Reading a nanobody interface on a Bacteroides TPR protein

The surface this nanobody covers is mostly helical, with a short loop alongside, and it mixes polar side chains with leucine, alanine and tyrosine. It belongs to a tetratricopeptide TPR_1 repeat-containing protein from Bacteroides, and the sequence here may be one domain of it.

The target sequence is: MDRTPIIDIEQKIEDGNTSEAIENLQQLLASNNENQDNIYYLLGNAYRKMGNWQMALNNYQYAIDINPISPAKQARAMVIDILNFYNKDMFNH

The starting nanobody is: QLQLVESGGGLVQAGGSMRLSCAASGTISDLPMGWHRQAPGKQRELVARIIGRATYYDDSVKGRFTISRDNTKNTVYLQMNSLKVEDTAVYYCAAQKPLTGGTSGTVKEYWGQGTQVTVSS

Predicted complex (target, then binder):
């Protein structure tokens, strides 16, 4: 393949190189239509890593919409739990 | 239901420039947005696509066409420079949006009605 392998993108996310990972993933979406459920899942992971919760939720939902058994389902639920914790804390001010 | 409305087409002389606009009825900032064209007697072909800051161009338009977006207006643009007679076509705005409950890899494409671009020599 003449594209960055998915394993390398996953490593970039783990290392905190999220902006680079997002650029790579978006280029894959722009140039072809393959493996879009996994690409959206990884976009969700990258946005979650950088603390962009809304973009994480949006991209996880796209992955789930394409593939109902995507690991994005559990990942999305975890982000919702995080946001509910913060929202409950803010609400009790 | 996402709706797309193209504008900006018309008649232009070869070597000229034209800018197409595509207004969306909903948020498009995180979706692949594209321009396709269909010349008479030919199949519809992808011209350019954008998601985030990533872009793709067909080789026939590289260096002459630029796709961009304004997320505050939910609008995608196609700036067409150095136009050639062979660029004559109906230009369609398209969006790819994942659709729940399908087979793996299924996305729905939403299309505008198209705008005619005619390049005269």
């Amino acid at each position: 393949m003449d594209r960055t392998p998915i394993i390398d993108i996953e490593q970039k996310i783990e290392d905190g190189n999220t902006s680079e990972a997002i650029e790579n993933l978006q280029q894959l979406l722009a140039s072809n239509n393959e493996n879009q459920d996994n690409i959206y899942y990884l976009l969700g992971n990258a946005y979650r890593k950088m603390g962009n919760w809304q973009m994480a939720l949006n991209n996880y939902q796209y992955a789930i919409d394409i593939n109902p058994i995507s690991p994005a389902k559990q990942a999305r639920a975890m982000v919702i739990d995080i946001l509910n914790f913060y929202n409950k804390d803010m609400f009790n001010h | 239901q996402l709706q797309l409305v193209e504008s900006g087409g018309g008649l232009v002389q070869a070597g000229g420039s034209m800018r197409l606009s595509c207004a969306a009825s909903g948020t498009i900032s995180d979706l692949p947005m594209g321009w396709h064209r269909q010349a008479p007697g030919k199949q519809r072909e992808l011209v350019a696509r954008i998601i985030g800051r990533a872009t793709y161009y067909d080789d026939s338009v590289k260096g002459r066409f630029t796709i961009s977006r304004d997320n505050t207006k939910n609008t995608v643009y196609l700036q067409m420079n150095s136009l050639k007679v062979e660029d004559t076509a109906v230009y369609y705005c398209a969006a790819q949006k994942p659709l729940t409950g399908g087979t793996s890899g299924t996305v729905k494409e939403y299309w505008g009605q198209g705008t005619q671009v005619t390049v005269s020599s």

All structures here are modeled, and every effect on binding is predicted rather than measured. Residues are numbered sequentially along each chain, without an antibody numbering scheme. Edits are always in the binder, and each candidate is compared with the reference, the best design so far.

At the start, the binder's CDR2 loop lies along target residues Q26 to S31, and its R53 forms a salt bridge with target E23. CDR1 meets target Y62, while CDR3 reaches target N33, Q36, Y40, Y62, D65 and I66.

What does D30I/R49N/V107L, with one edit in each CDR, do to the complex? It is strongly disfavored by the calculation. In the reference, binder D30 hydrogen-bonds to target Y62, R49 rests against target A30, and V107 against target I66. Isoleucine cannot make that hydrogen bond, and asparagine lacks arginine's reach. Either could matter, but the candidate has no reliable modeled position, so its new contacts are unknown.

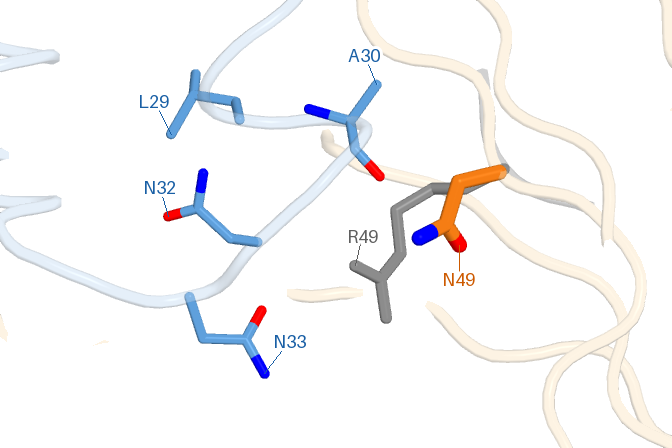
R49N is overlaid on the reference pose near target L29, A30, N32 and N33, with the old side chain gray, the new one orange and target residues blue. Dashes in these pictures mark polar contacts in a single prediction; the text goes by what most predictions agree on, which may be fewer bonds.

How does P98F in CDR3 fare? It is predicted to destabilize the complex. Binder P98 nestles against target Y40, Y62 and I66, neighbors that might seem to welcome an aromatic ring, yet the phenylalanine variant cannot be placed with confidence. The ring may be too large, or the loop may depend on proline's restricted backbone.

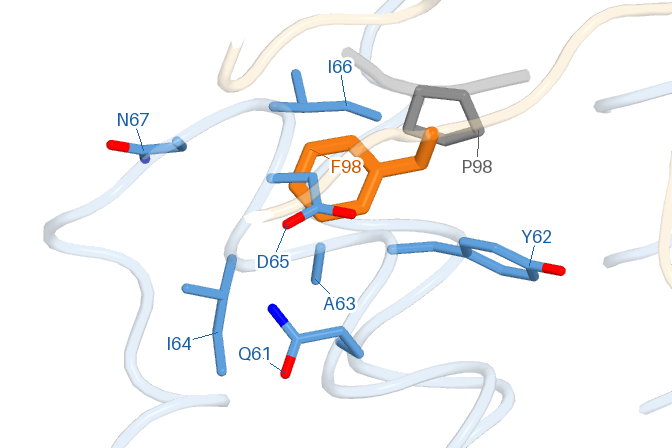
P98F is overlaid on the reference pose beside target residues Q61 through N67.

What follows from R49Y/Y56W/G105A, two edits in CDR2 and one in CDR3? The calculation disfavors it. Binder R49 and Y56 both lie against target A30, Y56 also meets target S31, and G105 grazes target I66. Such small target residues bring the binder close to the helix backbone, where broader rings may fit poorly, though no dependable pose confirms this.

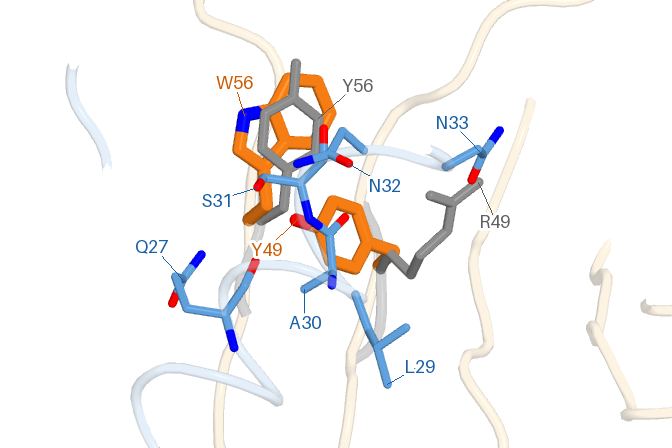
R49Y and Y56W are overlaid on the reference pose near target Q27, A30, S31 and N33.

Does I51L/A54L/T103I help or hurt? It is predicted to destabilize the complex greatly. In CDR2, binder I51 fits against target Q26, L29 and A30, and A54 against target Q26 and Q27; T103 in CDR3 only brushes target I66. Leucine moves the branch point at 51 and adds three carbons at 54. Crowding against the helix is plausible, but the new arrangement is unresolved.

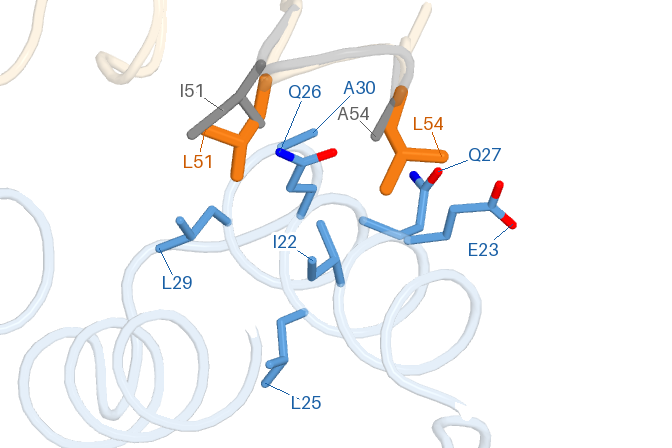
I51L and A54L are overlaid on the reference pose near target E23, Q26, Q27, L29 and A30.

What is the effect of D30Y alone in CDR1? The calculation strongly disfavors this edit. The binder's aspartate both touches and hydrogen-bonds to target Y62. Tyrosine could in principle stack with that ring, but no trustworthy pose emerges. The result suggests that a short or charged side chain suits this position better than a large aromatic one.

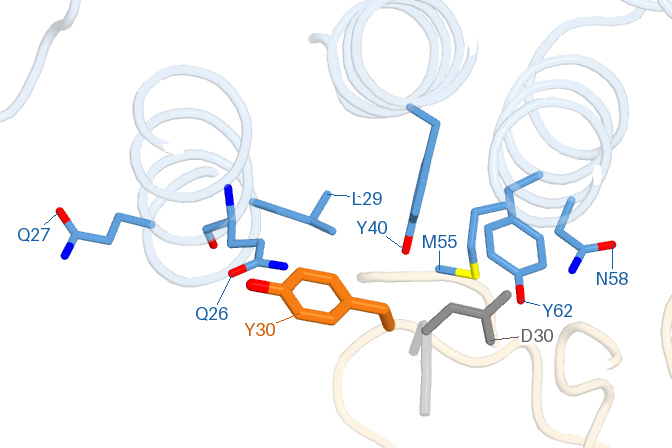
D30Y is shown with target residues including Y40, M55, N58 and Y62.

How does T106L in CDR3 compare with the reference? It is disfavored by the calculation. Binder T106 makes only a glancing contact with target I66, and the leucine's placement is uncertain. The contacts do not explain this result.

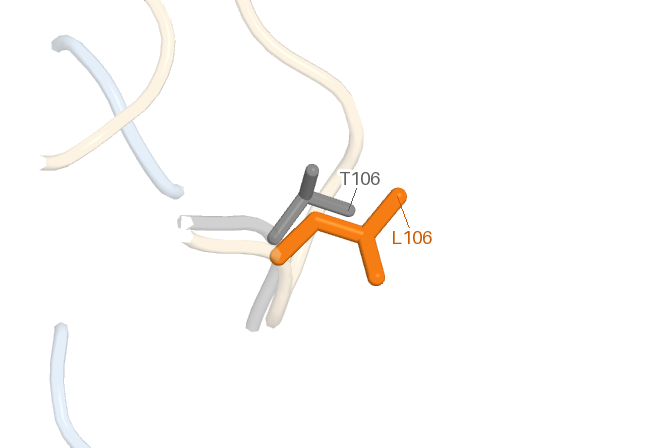
T106L is shown with no target residue close enough to be drawn.

What happens with P32I/Y56S/G105Y, spread across the three CDRs? The edits are predicted to destabilize the complex. Binder P32 skims target Y40, G105 skims target I66, and Y56 covers target A30 and S31. Serine gives up that ring, while replacing a proline and a glycine changes the backbone shapes available to two loops. Without a reliable pose or separate edits, these possible costs cannot be told apart.

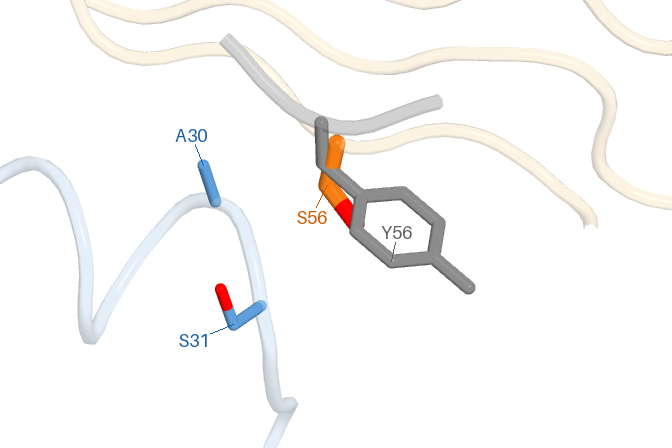
Y56S is shown beside target A30 and S31.

Where does R49W/I51F/S104I rank? The calculation disfavors it relative to the reference. Binder R49 and I51 share target A30 as a neighbor, while S104 in CDR3 lightly touches target D37, I66 and N67. Two rigid aromatic groups may compete for room over the same turn of helix, although the model does not establish where they go.

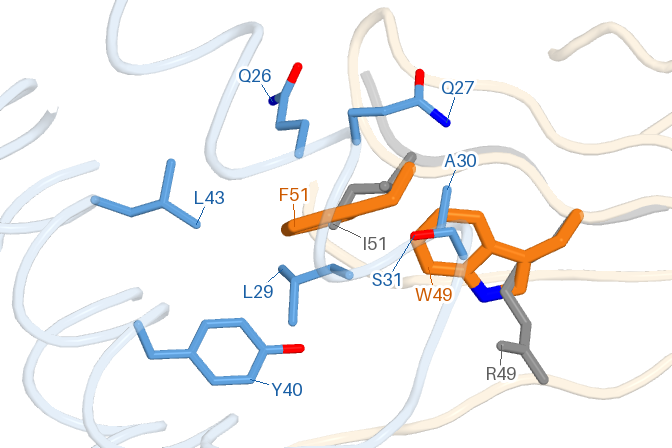
I51F and R49W are overlaid on the reference pose near target Q26, L29, A30, Y40 and L43.

And what of R49M/A54Q/S104L? This candidate is predicted to destabilize the complex. Methionine keeps a flexible chain where the binder meets target A30 but loses arginine's charge and hydrogen-bond donors. Glutamine needs more room than alanine beside target Q26 and Q27, and leucine enlarges a peripheral CDR3 residue. Any of these could contribute, and the resulting contacts remain undetermined.

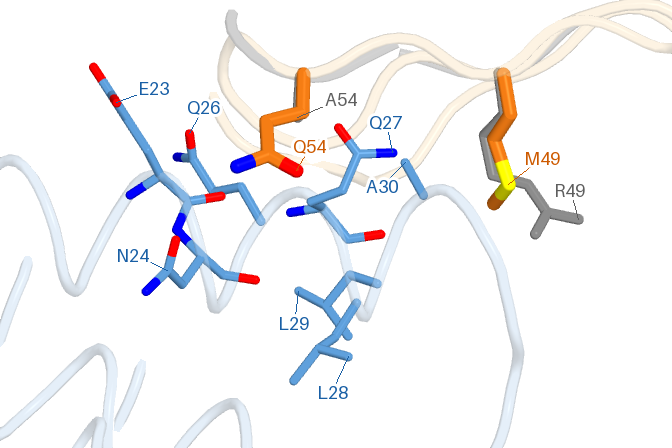
R49M and A54Q are overlaid on the reference pose near target E23, Q26, Q27 and A30.

How does the complex respond to A54V/L99D/T106I? The combination is disfavored by the calculation. Valine adds a branch where binder A54 meets target Q26 and Q27. Binder L99 just reaches target D65, so an aspartate there could bring like charges together, while T106 loses its hydroxyl near target I66. These are inferences from the reference, since the candidate has no well-defined pose.

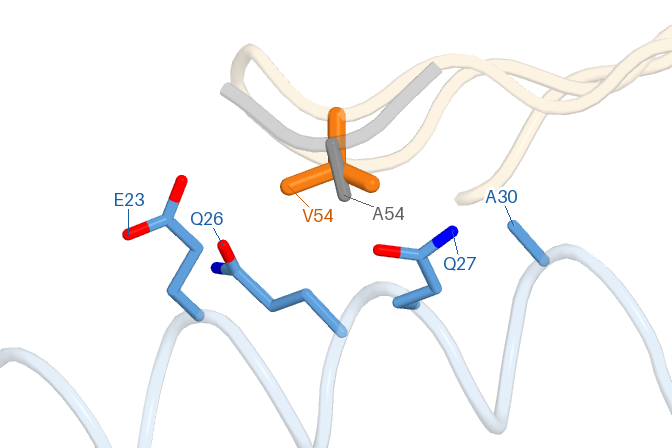
A54V is shown with target E23, Q26, Q27 and A30.

What does I51V in CDR2 do on its own? It is predicted to stabilize the complex. Valine touches the same target residues as isoleucine did: Q26, L29 and A30. It keeps the branch next to the backbone and is one carbon smaller, which may let the loop settle more comfortably against the helix, though the unchanged partners do not prove it. I51V is carried forward in the new reference.

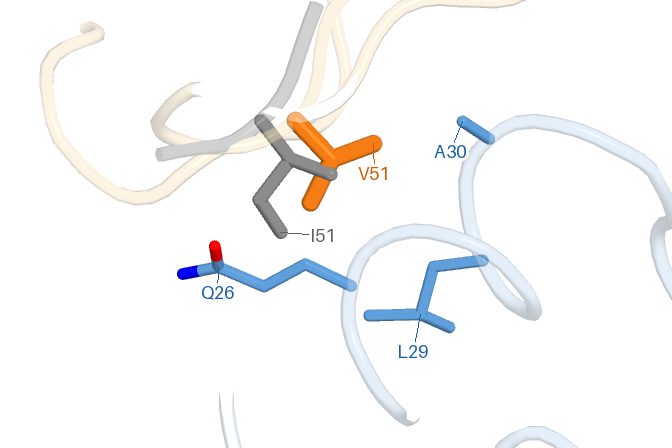
I51V is shown against target Q26, L29 and A30.

What comes of adding Y56G/Q96N/S104G, in CDR2 and CDR3? The calculation strongly favors it, and it becomes the reference. Binder Y56 lay against target A30 and S31, whereas glycine only grazes A30. Binder Q96 hydrogen-bonded to target N33 and Q36, whereas N96 makes a backbone hydrogen bond with target Y62. Binder position 104 trades a faint contact with target I66 for faint ones with target Q61, I64 and R76.

The whole pose shifts. Binder D30 loses its hydrogen bond to target Y62 and now leans on target M55, while binder P32 comes against target Y62. Binder P98 leaves target Y40 and I66 and gains target N58. All three edits shorten side chains, which may allow this new seating, but none can be credited individually.

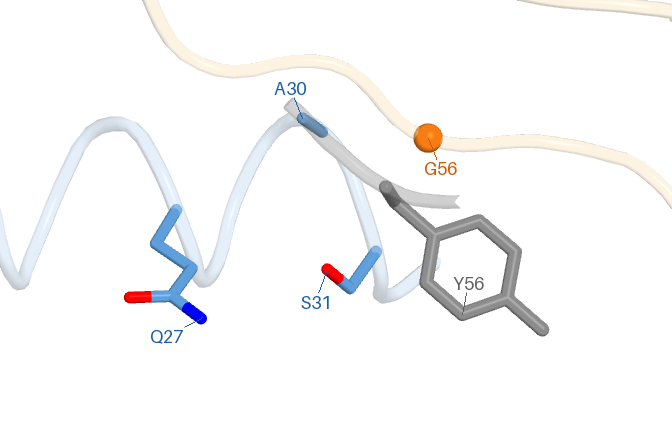
Y56G is shown near target Q27, A30 and S31.

From this reference, what does V51I/K97Y/G104L do? It is predicted to destabilize the complex severely. Restoring isoleucine against target Q26, L29 and A30 reverses a favored edit. In CDR3, binder K97 brushes target Y62 and G104 brushes target Q61, I64 and R76, so bulky replacements might obstruct the shifted pose. The candidate itself cannot be positioned reliably.

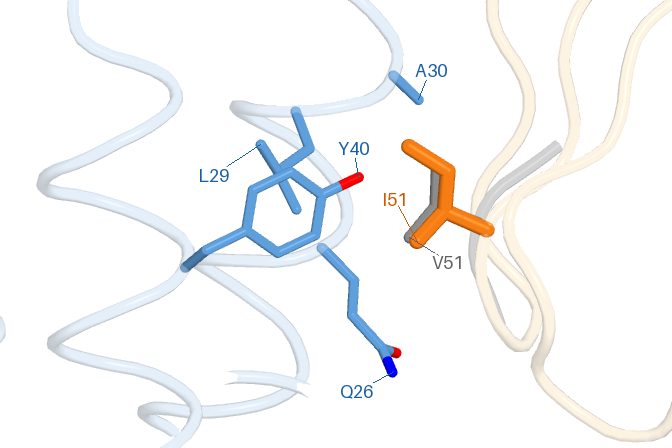
V51I is shown with target Q26, L29, A30 and Y40.

How does R49L/K97P/G104Y turn out? It is heavily disfavored by the calculation. In the current pose, binder R49 lies against target A30 and hydrogen-bonds to target N33 and the backbone of target L29 and A30. Arginine suits the end of a helix, where carbonyl groups are exposed, and a leucine side chain can make none of those bonds. Proline and tyrosine may also distort CDR3, so with the new pose uncertain, the loss cannot be assigned to R49L alone.

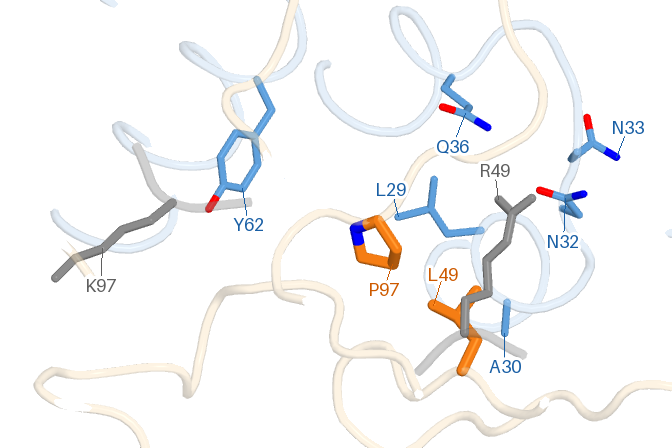
R49L and K97P are shown with target L29, A30, N33, Q36 and Y62.

What is the outcome of R53E/T55F/K97T? The calculation predicts a large destabilization. All three binder residues make only marginal contacts in the reference: R53 with target Q26, T55 with target A30 and S31, and K97 with target Y62. Glutamate at 53 might be repelled by target E23, the arginine's partner in the starting design. No convincing pose supports that idea, however, and the contacts leave the size of the effect unexplained.

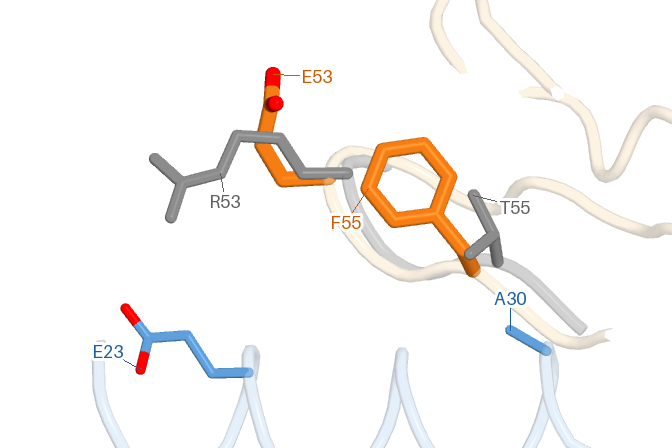
T55F and R53E are shown with target E23 and A30.

What does A54I in CDR2 do by itself? The calculation strongly disfavors it. The binder's alanine tucks its methyl group against target Q26 and Q27, and the isoleucine variant finds no dependable placement. Limited space is the likely reason, consistent with the losses of the candidates that carry leucine, glutamine or valine here among other edits.

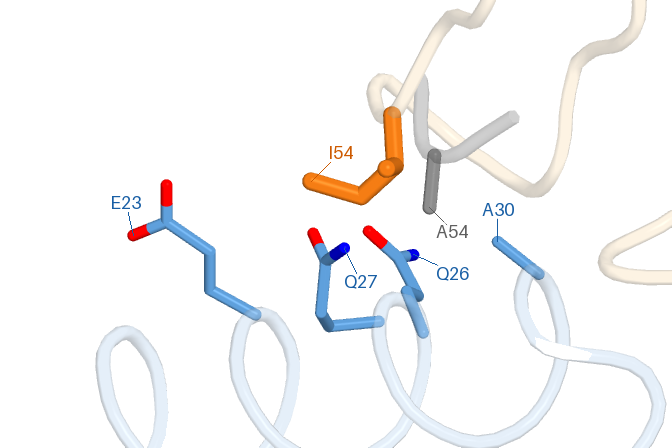
A54I is shown beside target E23, Q26, Q27 and A30.

How does D30L/V51A/G52S, in CDR1 and CDR2, compare? It is predicted to destabilize the complex greatly. Leucine might seem a reasonable partner for target M55, which binder D30 now touches. However, alanine at 51 offers less surface to target Q26, L29 and A30, and serine adds a side chain where binder G52 skims target Q26. The new contacts are unknown, and the three effects cannot be separated.

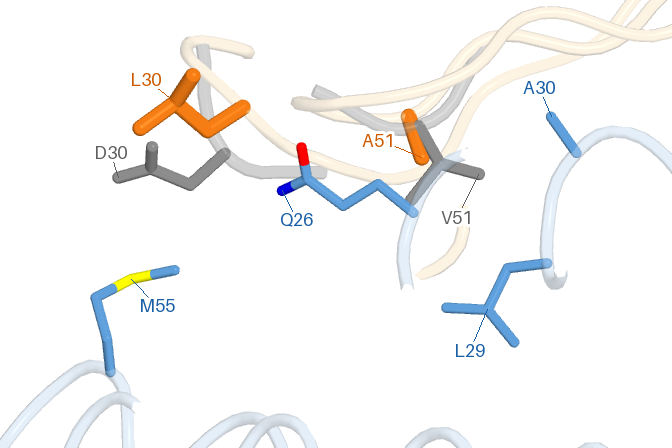
V51A and D30L are overlaid on the reference pose near target Q26, L29, A30 and M55.

What does P98F do in the shifted pose? It is strongly disfavored by the calculation. Binder P98 now sits against target N58, Q61 and Y62, and the phenylalanine variant again has no clear position. A loss in both settings suggests that proline's compactness, its hold on the CDR3 backbone, or both are important.

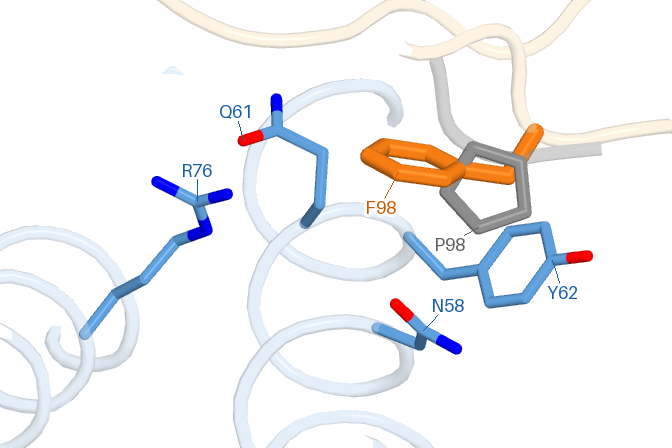
P98F is shown with target N58, Q61, Y62 and R76.

The best design overall carries I51V/Y56G/Q96N/S104G. The calculation strongly favors it over the start, and its interface is predicted with moderate confidence.

Its sequence is: QLQLVESGGGLVQAGGSMRLSCAASGTISDLPMGWHRQAPGKQRELVARIVGRATGYDDSVKGRFTISRDNTKNTVYLQMNSLKVEDTAVYYCAANKPLTGGTGGTVKEYWGQGTQVTVSS

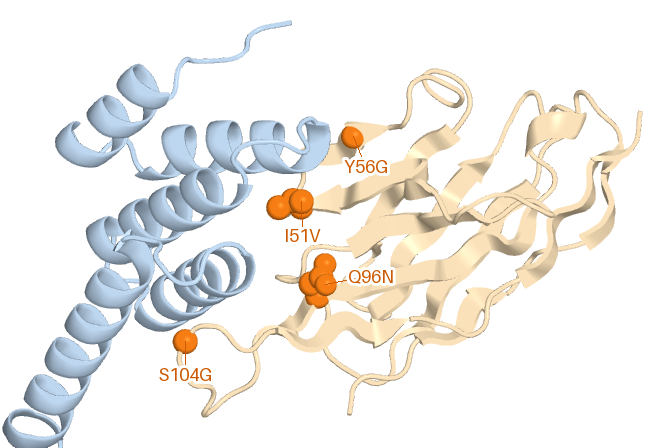
The whole final complex is shown with the target pale blue, the binder pale orange and the side chains that differ from the start as orange spheres.

Against the target helix bearing Q26, Q27, L29 and A30, the predictions favor compact nonpolar side chains in CDR2: valine over isoleucine at binder position 51, and alanine at 54. Both preferences rest on single edits. Binder R49 supplies hydrogen bonds at the end of that helix and to target N33, and every candidate replacing it is disfavored, though each also carries other edits.

Around target M55, N58, Q61, Y62 and D65, the favored design makes close contacts through binder D30, P32, P98 and V107, and backbone hydrogen bonds through N96, L99 and T106. Asparagine at 96 and glycines at 56 and 104 are supported as a set. The clearest edits to avoid are D30Y, A54I, P98F and T106L, each disfavored alone. On this surface, the predictions favor small, closely fitting side chains and well-placed hydrogen bonds over added hydrophobic bulk.